# How do single mutations change an antibody's predicted fit to a DUF2513 protein?

The starting design is an antibody Fv, a pair of heavy and light variable domains, with no reliable placement on its target, a DUF2513 domain-containing protein from Planococcaceae. Every structure and outcome here is computed, with nothing measured in a lab.

Target sequence: MENFDFHNTKQPVLSSQFLSASHRSLFFQRLNDLTSYQQISPEYQAVLFILTSDDELYEKMGPYFSSDGFRSSDLFNETDFSGGYATIARAAADLFGQDYDTSLSGLVSSLDHDLFHTFLQALIIRKYGVNG

Starting design: VH: QVQLVQSGAEVKKPGASVKVSCKASGYSFTDYAIHWVRQAPGQGLEWMGYIVPKSGYKNYHQNFKDRVTMTRDTSISTAYMELSRLRSDDTAVYYCARDTVVEEDYFLGGPWGQGTTVTVSS VL: DIVMSQSPSSLSASVGDRVTITCKSSQSILHPLFQKNALAWYQQKPGKSPKLLIYWASNRNSGVPDRFSGSGSGTDFTLTISSLQPEDFATYYCQQSLGQYTFGQGTKLEIK

This is the structural model for those sequences.
């Protein structure tokens, strides 16, 4: 039986959650552009974590995310995503409360290793915040 | 070993543009933001903005927004700052600086470039 | 912009003196996520680029002598040099990083 102390994972898990130093740098720099209430909002943090994790996600999703919120309807009407990118972009909108009903089966089957890791970390962030 | 090396001094006339380069070595260039800070003779430090080399994301101070362009070439680990429509009060030393790792992401812990003197005179 | 006001603009002191430089922000610079003040202190010697001394208001950067300390909260911050050394002749800047980064105007420290 694996021993996993879920209650004590906040600090070490959080500091190791980013994919790279550049992911962490871009995340916090973009976070600093939000209002002080938005900076502590798990909803804003989770979407920002996803969109800063990958160059294609950043280029496509970035223009639709700001202190005005996540304009996901415009994003999906104006932007083409392939495969796993479409799935994780929709999942980001769901984490923001926008009701795209992303399936767990779809997440598991369509996300590659890196995108799946990114989604799992965003889910933890949505639940506990980036600093928990 | 980790360092930023800037291009040499420039003398320009009012109305011209200047492009300063900042070459990084000894670390993964795409992992850290590059900030630009200038200092007029006898004056304090003035933050101009930053670029994130991996994505090309930029944040410019509003005083420079209409005249500055920050770019990079990741294949040669080099950041650039171009300031257009130069005025005599743009005479300054221009620095590039890397933000730092982890808890210091919000601060310019280094390295800093050696500075590039830009003189704007008729 | 958040305005950073330093005082004094210059001072002269002797080796061994305790010196204090203050910095006031026009509004709170407490970071809402990290619950730390987004305040740094830099040292700049003539002809050289700035060097980070203190970050998050009170944390000493690596390699900085322990005679340098930072303190303060809210809008009022202080850099203290507990026993001034000849190599501490420089200009000192505070800087906030909560919004678009802004520096104080600087404090020139001259050794008598």

Residues are numbered sequentially along each chain, and "heavy" or "light" marks those of the antibody. Each step makes one mutation in the template, the best design so far.

## Step 1: heavy Asp105

What does tyrosine in place of heavy Asp105 do?

The variant ranks lower than the starting design, which stays the template. A small acid in CDR-H3 becomes a large, neutral aromatic, but neither version sits definitely enough for contacts to explain the result.

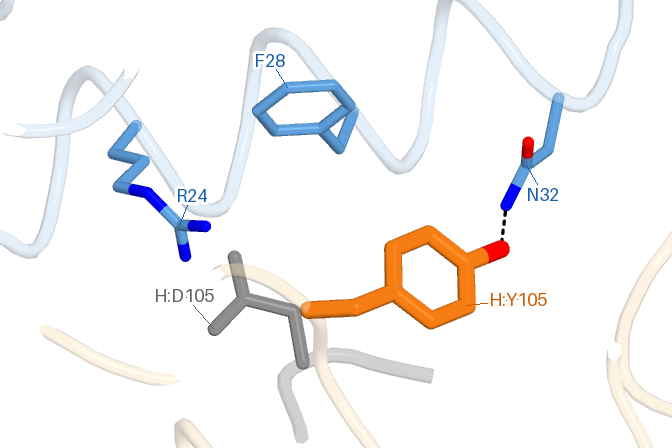
Tyrosine (orange) in place of heavy Asp105 (gray), with target Arg24, Phe28 and Asn32 (blue). Dashes in these pictures mark polar contacts in a single prediction; the text counts only contacts that most of the models share.

## Step 2: heavy Tyr106

How does the reverse exchange next door, aspartate in place of heavy Tyr106, fare?

It is computed to be unfavorable and is dropped. The placement remains uncertain, so it is only an inference that CDR-H3 misses the ring's broad surface.

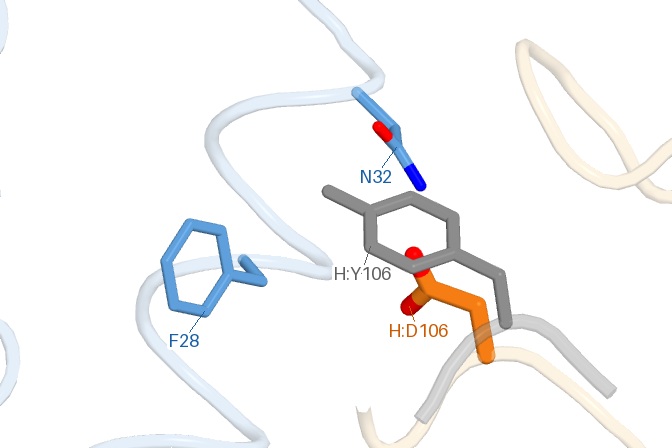
Aspartate in place of heavy Tyr106, with target Phe28 and Asn32.

## Step 3: heavy Tyr57

What happens in CDR-H2 with phenylalanine in place of heavy Tyr57?

This is a poorer predicted binder, so tyrosine stays. Only the hydroxyl is removed, which suggests a role for its hydrogen bonding, although no partner can be assigned from these uncertain structures.

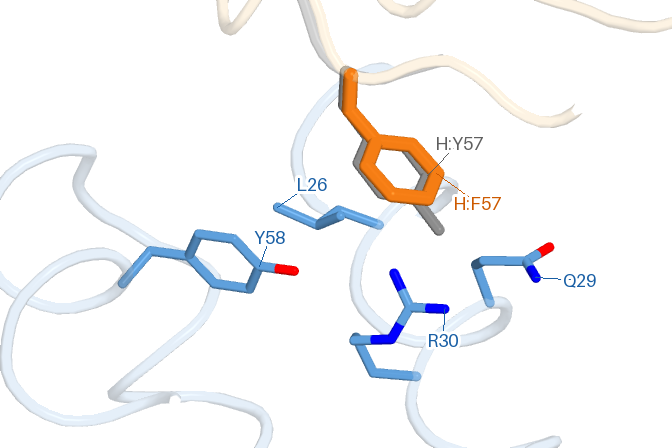
Phenylalanine in place of heavy Tyr57, with the old binder laid onto the new pose beside target Leu26, Gln29, Arg30 and Tyr58.

## Step 4: heavy Asp31

Does asparagine in place of heavy Asp31 help or hurt?

The design ranks lower, and the template keeps aspartate. The amide preserves the size of this CDR-H1 side chain while removing its charge and turning a hydrogen-bond acceptor into a donor. Without a dependable pose, those effects cannot be separated.

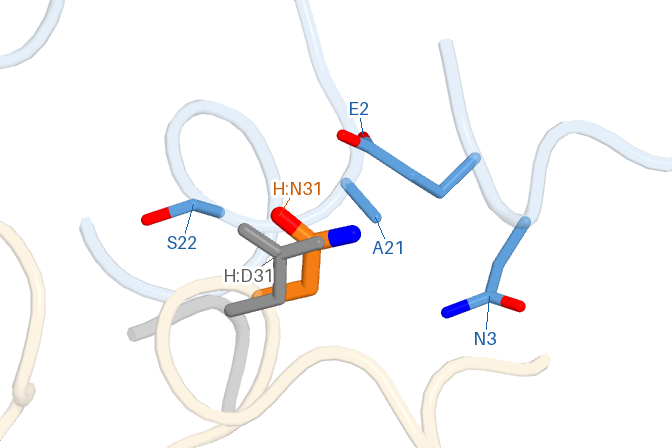
Asparagine in place of heavy Asp31, with target Glu2, Asn3, Ala21 and Ser22.

## Step 5: heavy Tyr106

What comes of glycine in place of heavy Tyr106?

The result is a poorer predicted binder, which is set aside. Glycine removes the side chain and loosens the backbone. As with aspartate, losing the ring may be the cost, though there are no trustworthy contacts to check.

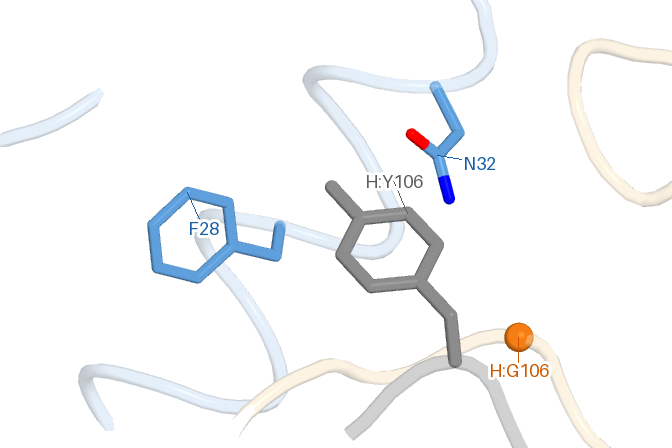
Glycine in place of heavy Tyr106, with target Phe28 and Asn32.

## Step 6: heavy Tyr57

How does glutamine in place of heavy Tyr57 compare with the template?

It ranks lower and is not kept. Glutamine can form hydrogen bonds but has no ring. Together with the phenylalanine result, this hints that the position uses both features, though the antibody's placement is still unresolved.

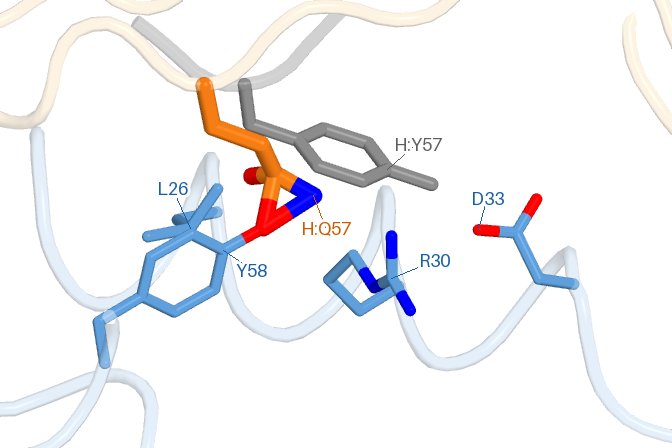
Glutamine in place of heavy Tyr57, with target Leu26, Arg30, Asp33 and Tyr58.

## Step 7: heavy Ala33

What is the effect of asparagine in place of heavy Ala33?

The mutation is computed to be unfavorable, so alanine remains. A methyl group in CDR-H1 becomes a larger, polar amide that may be hard to accommodate. Neither structure is certain enough to show this.

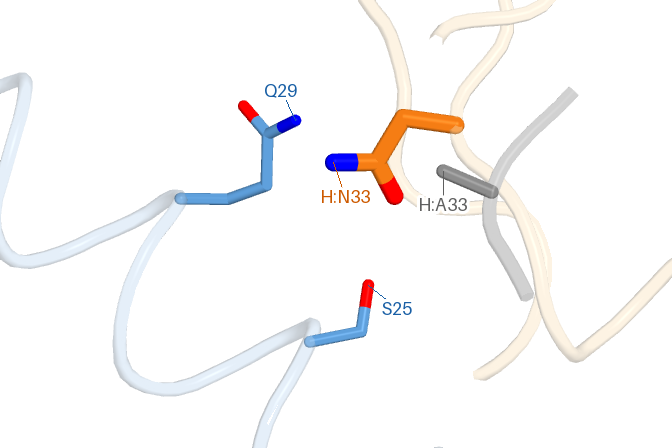
Asparagine in place of heavy Ala33, with target Ser25 and Gln29.

## Step 8: heavy Tyr57

Where does arginine in place of heavy Tyr57 rank?

It ranks lower, leaving the template unchanged. Arginine is long, flexible and positively charged. No settled pose explains the outcome, but like phenylalanine and glutamine, it lacks tyrosine's pairing of ring and hydroxyl.

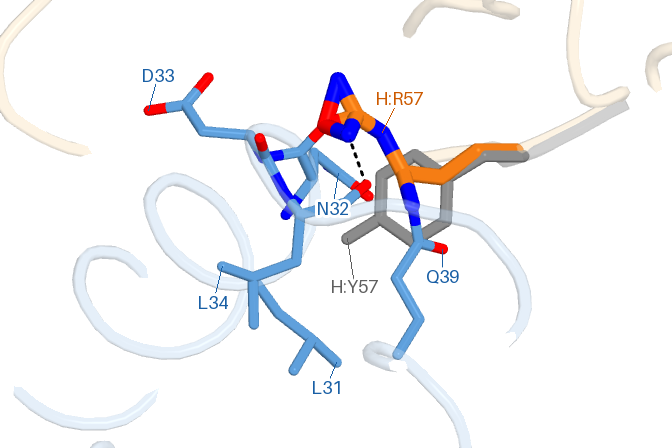
Arginine in place of heavy Tyr57, with the old binder laid onto the new pose beside target Leu31, Asn32, Asp33, Leu34 and Gln39.

## Step 9: heavy Ala33

What about aspartate in place of heavy Ala33?

The variant is a poorer predicted binder and is discarded. Since neutral asparagine also ranks lower, size or polarity is a likelier shared cause than charge. The contacts remain too uncertain to say more.

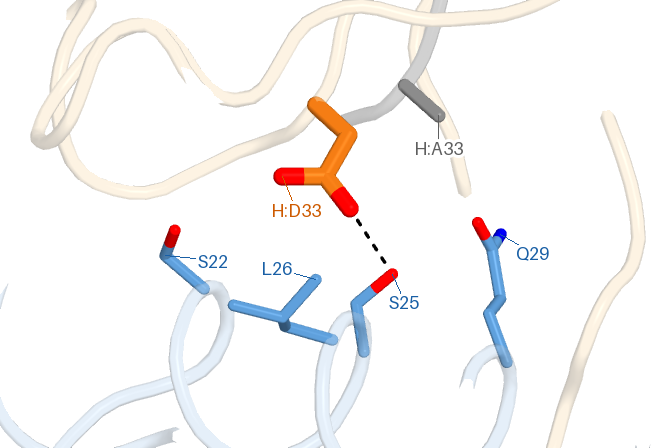
Aspartate in place of heavy Ala33, with target Ser22, Ser25, Leu26 and Gln29.

## Step 10: light Phe34

How does the design respond to glutamine in place of light Phe34?

It ranks lower, and phenylalanine is retained. A flexible amide offers CDR-L1 less nonpolar surface to bury, a plausible cost that the poorly defined complex cannot confirm.

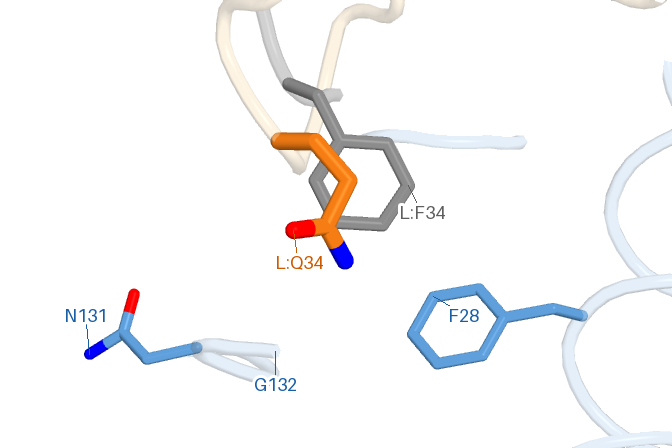
Glutamine in place of light Phe34, with target Phe28, Asn131 and Gly132.

## Step 11: heavy Tyr106

What follows from threonine in place of heavy Tyr106?

This exchange is computed to be unfavorable and is left behind. Threonine carries a hydroxyl but lacks tyrosine's reach and flat face. Although the pose is unsettled, the aspartate, glycine and threonine results all suggest that the ring matters.

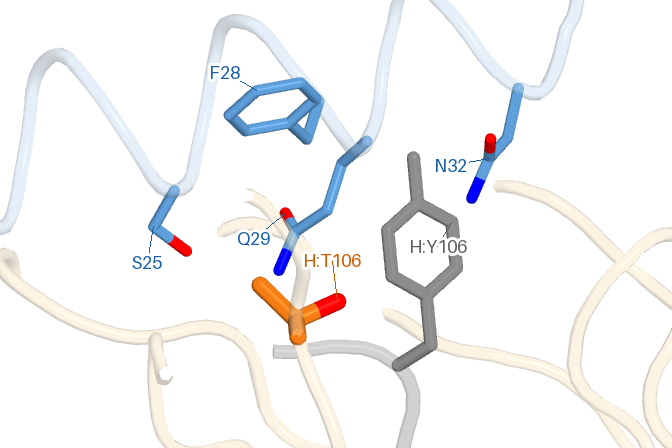
Threonine in place of heavy Tyr106, with target Ser25, Phe28, Gln29 and Asn32.

## Step 12: heavy Ser55

What does leucine in place of heavy Ser55 do?

The variant ranks far higher and becomes the template. Where the serine version has no reliable placement, this one sits in a defined pose, with the CDR-H2 leucine against target Asp55 and Tyr58.

Leucine's branched hydrocarbon suits an aromatic neighbor and reaches farther than serine's small, polar side chain. That added packing probably helps anchor the loop on this target helix.

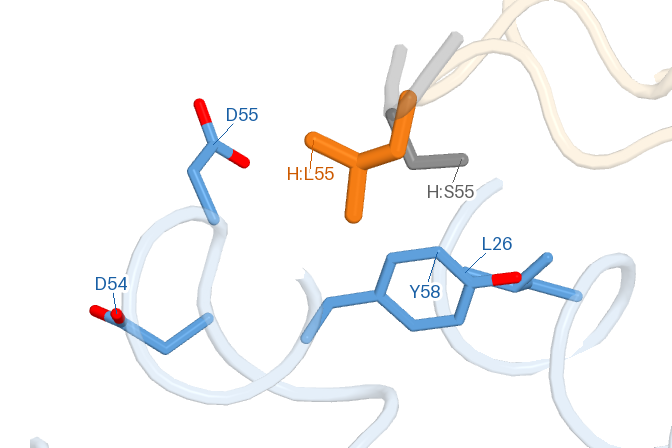
Leucine in place of heavy Ser55, with target Leu26, Asp54, Asp55 and Tyr58.

## Step 13: heavy Asp105

How does tyrosine in place of heavy Asp105 fare on this template?

It gives a better predicted binder and is carried forward. The aspartate has no consistent contact with the target, whereas tyrosine rests against target Asn32 and hydrogen-bonds to it.

Its neighbors adjust too. The backbone of heavy Glu104 gains a hydrogen bond to target Arg24, and heavy Tyr106 gains bonds to that arginine and to the backbone of target Ser25. In exchange, heavy Tyr106 stops packing against target Asn32, and the backbone of light Leu33 loses its bond to target Asn131.

The same mutation ranks lower in step 1, and the two templates differ only at heavy position 55. The tyrosine may therefore help only once the antibody is held where the ring can meet a partner.

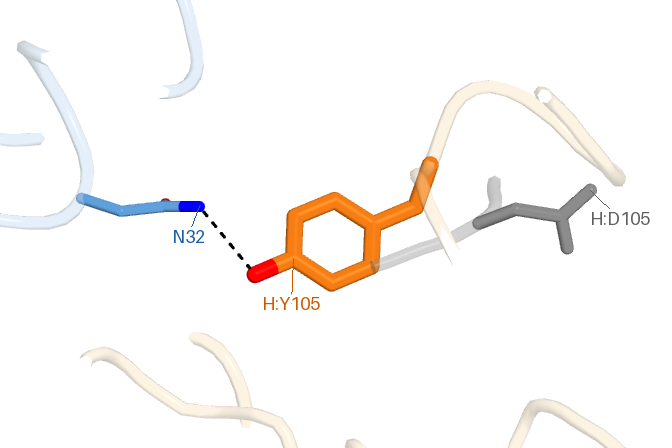
Tyrosine in place of heavy Asp105, with target Asn32.

## Step 14: heavy Lys54

What happens with tyrosine in place of heavy Lys54?

The mutation is computed to be favorable and joins the template. The CDR-H2 lysine lies against target Ser22 and forms a salt bridge with target Asp55. Tyrosine gives up that bridge, fits against target Ser22, His23 and Leu26, and hydrogen-bonds to the backbone of target Thr52 and Ser53.

Nearby, heavy Thr30 gains backbone and side-chain hydrogen bonds to target Ser22, and heavy Asp31 shifts its bond from that serine's backbone to its side chain. Light Leu33 loses its packing against target Asn131. A ring that covers helix surface while its hydroxyl meets backbone groups seems to be worth more here than the charge pair.

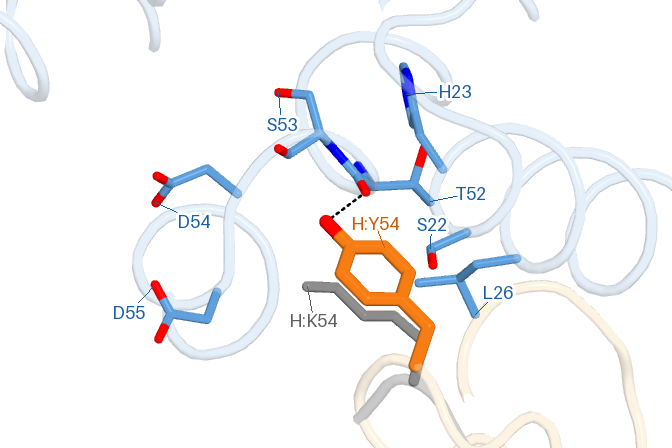
Tyrosine in place of heavy Lys54, with target Ser22, His23, Leu26, Thr52, Ser53, Asp54 and Asp55.

## Step 15: heavy Val52

Does isoleucine in place of heavy Val52 help or hurt?

The design ranks lower, so valine stays in CDR-H2. Valine nestles against target Ser25, Leu26 and Gln29, while isoleucine keeps only the latter two. Packing is also lost between heavy Tyr57 and target Gln29, and between light Leu33 and target Ile40. The extra carbon may crowd a snug site and nudge other contacts apart.

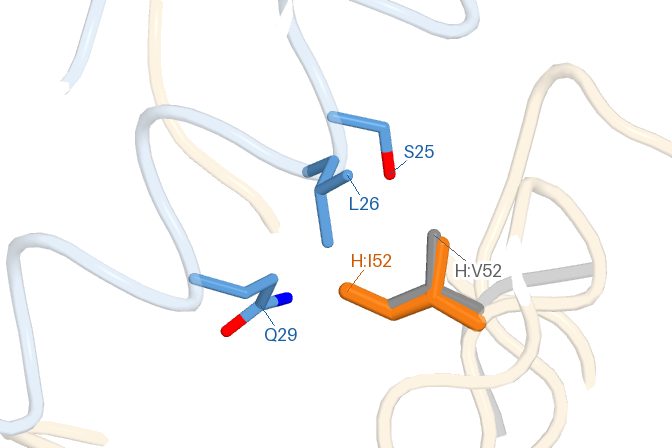
Isoleucine in place of heavy Val52, with target Ser25, Leu26 and Gln29.

## Step 16: heavy Val101

What is the effect of glutamate in place of heavy Val101?

The variant ranks about the same, and the template keeps valine. This CDR-H3 valine only grazes target Arg24, whereas glutamate lies against it and forms a salt bridge. Heavy Asp31 also regains its hydrogen bond to the backbone of target Ser22.

The added contacts do not explain the level result. Possibly the cost of stripping water from the charged groups cancels their attraction.

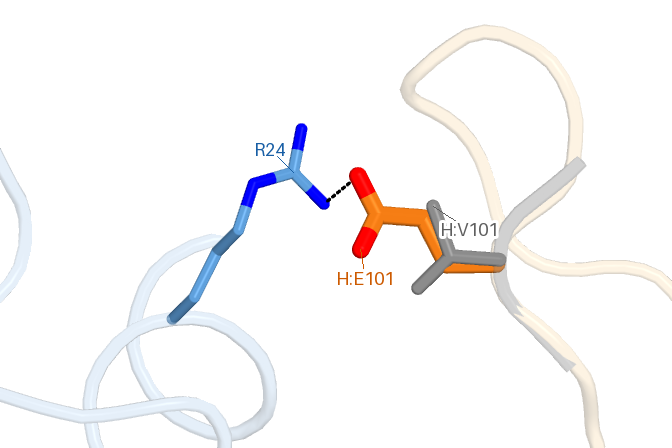
Glutamate in place of heavy Val101, with target Arg24.

## Which design ranks highest?

It is the template from step 14, with leucine in place of heavy Ser55, tyrosine in place of heavy Asp105 and tyrosine in place of heavy Lys54. It ranks far higher than the start, and its interface is predicted with confidence.

Final design: VH: QVQLVQSGAEVKKPGASVKVSCKASGYSFTDYAIHWVRQAPGQGLEWMGYIVPYLGYKNYHQNFKDRVTMTRDTSISTAYMELSRLRSDDTAVYYCARDTVVEEYYFLGGPWGQGTTVTVSS VL: DIVMSQSPSSLSASVGDRVTITCKSSQSILHPLFQKNALAWYQQKPGKSPKLLIYWASNRNSGVPDRFSGSGSGTDFTLTISSLQPEDFATYYCQQSLGQYTFGQGTKLEIK

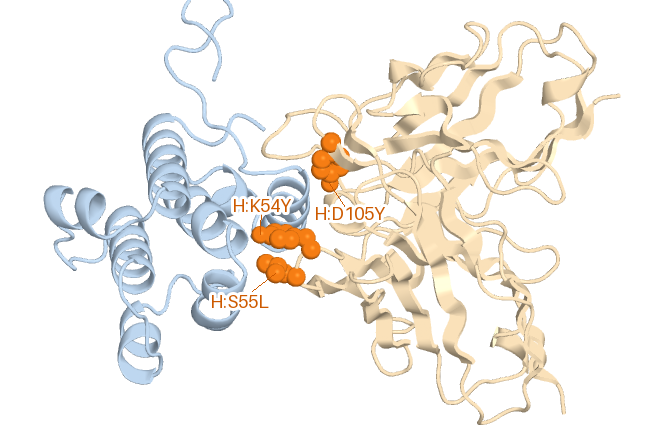
The whole final complex, with the target pale blue, the binder pale orange and the side chains that differ from the start as orange spheres.

## What does this target want from a binder?

The predictions favor nonpolar packing and hydrogen bonds along the helical surface from target Ala21 to Asp33. In CDR-H2, they favor leucine at heavy 55 against target Leu26, Asp55 and Tyr58, tyrosine at heavy 54 reaching the target backbone, and a compact valine at heavy 52. Heavy Tyr57 uses both ring and hydroxyl, covering target Leu26, Gln29 and Arg30 while bonding to target Asp33.

In CDR-H3, they favor tyrosine at heavy 106 against target Ser25 and Phe28 and, with heavy Leu55 present, tyrosine at heavy 105 facing target Asn32. Light Leu33 and Phe34 add nonpolar surface around target Phe28, and light Pro32 meets target Ser36 and Gln39. Hydrogen bonds run from heavy Thr30 and Asp31 to target Ser22, from heavy Tyr50 and Asp99 to target Gln29, and from light His31 to target Asn32, though most of these positions go untested.

The predictions argue against enlarging heavy Val52, and glutamate at heavy 101 brings no clear gain despite its salt bridge. They also disfavor removing the rings of heavy Tyr57, heavy Tyr106 or light Phe34, dropping the hydroxyl of heavy Tyr57, neutralizing heavy Asp31, or putting a larger polar residue at heavy 33. Those comparisons come from the uncertainly placed starting design and, as heavy 105 shows, could differ on another template.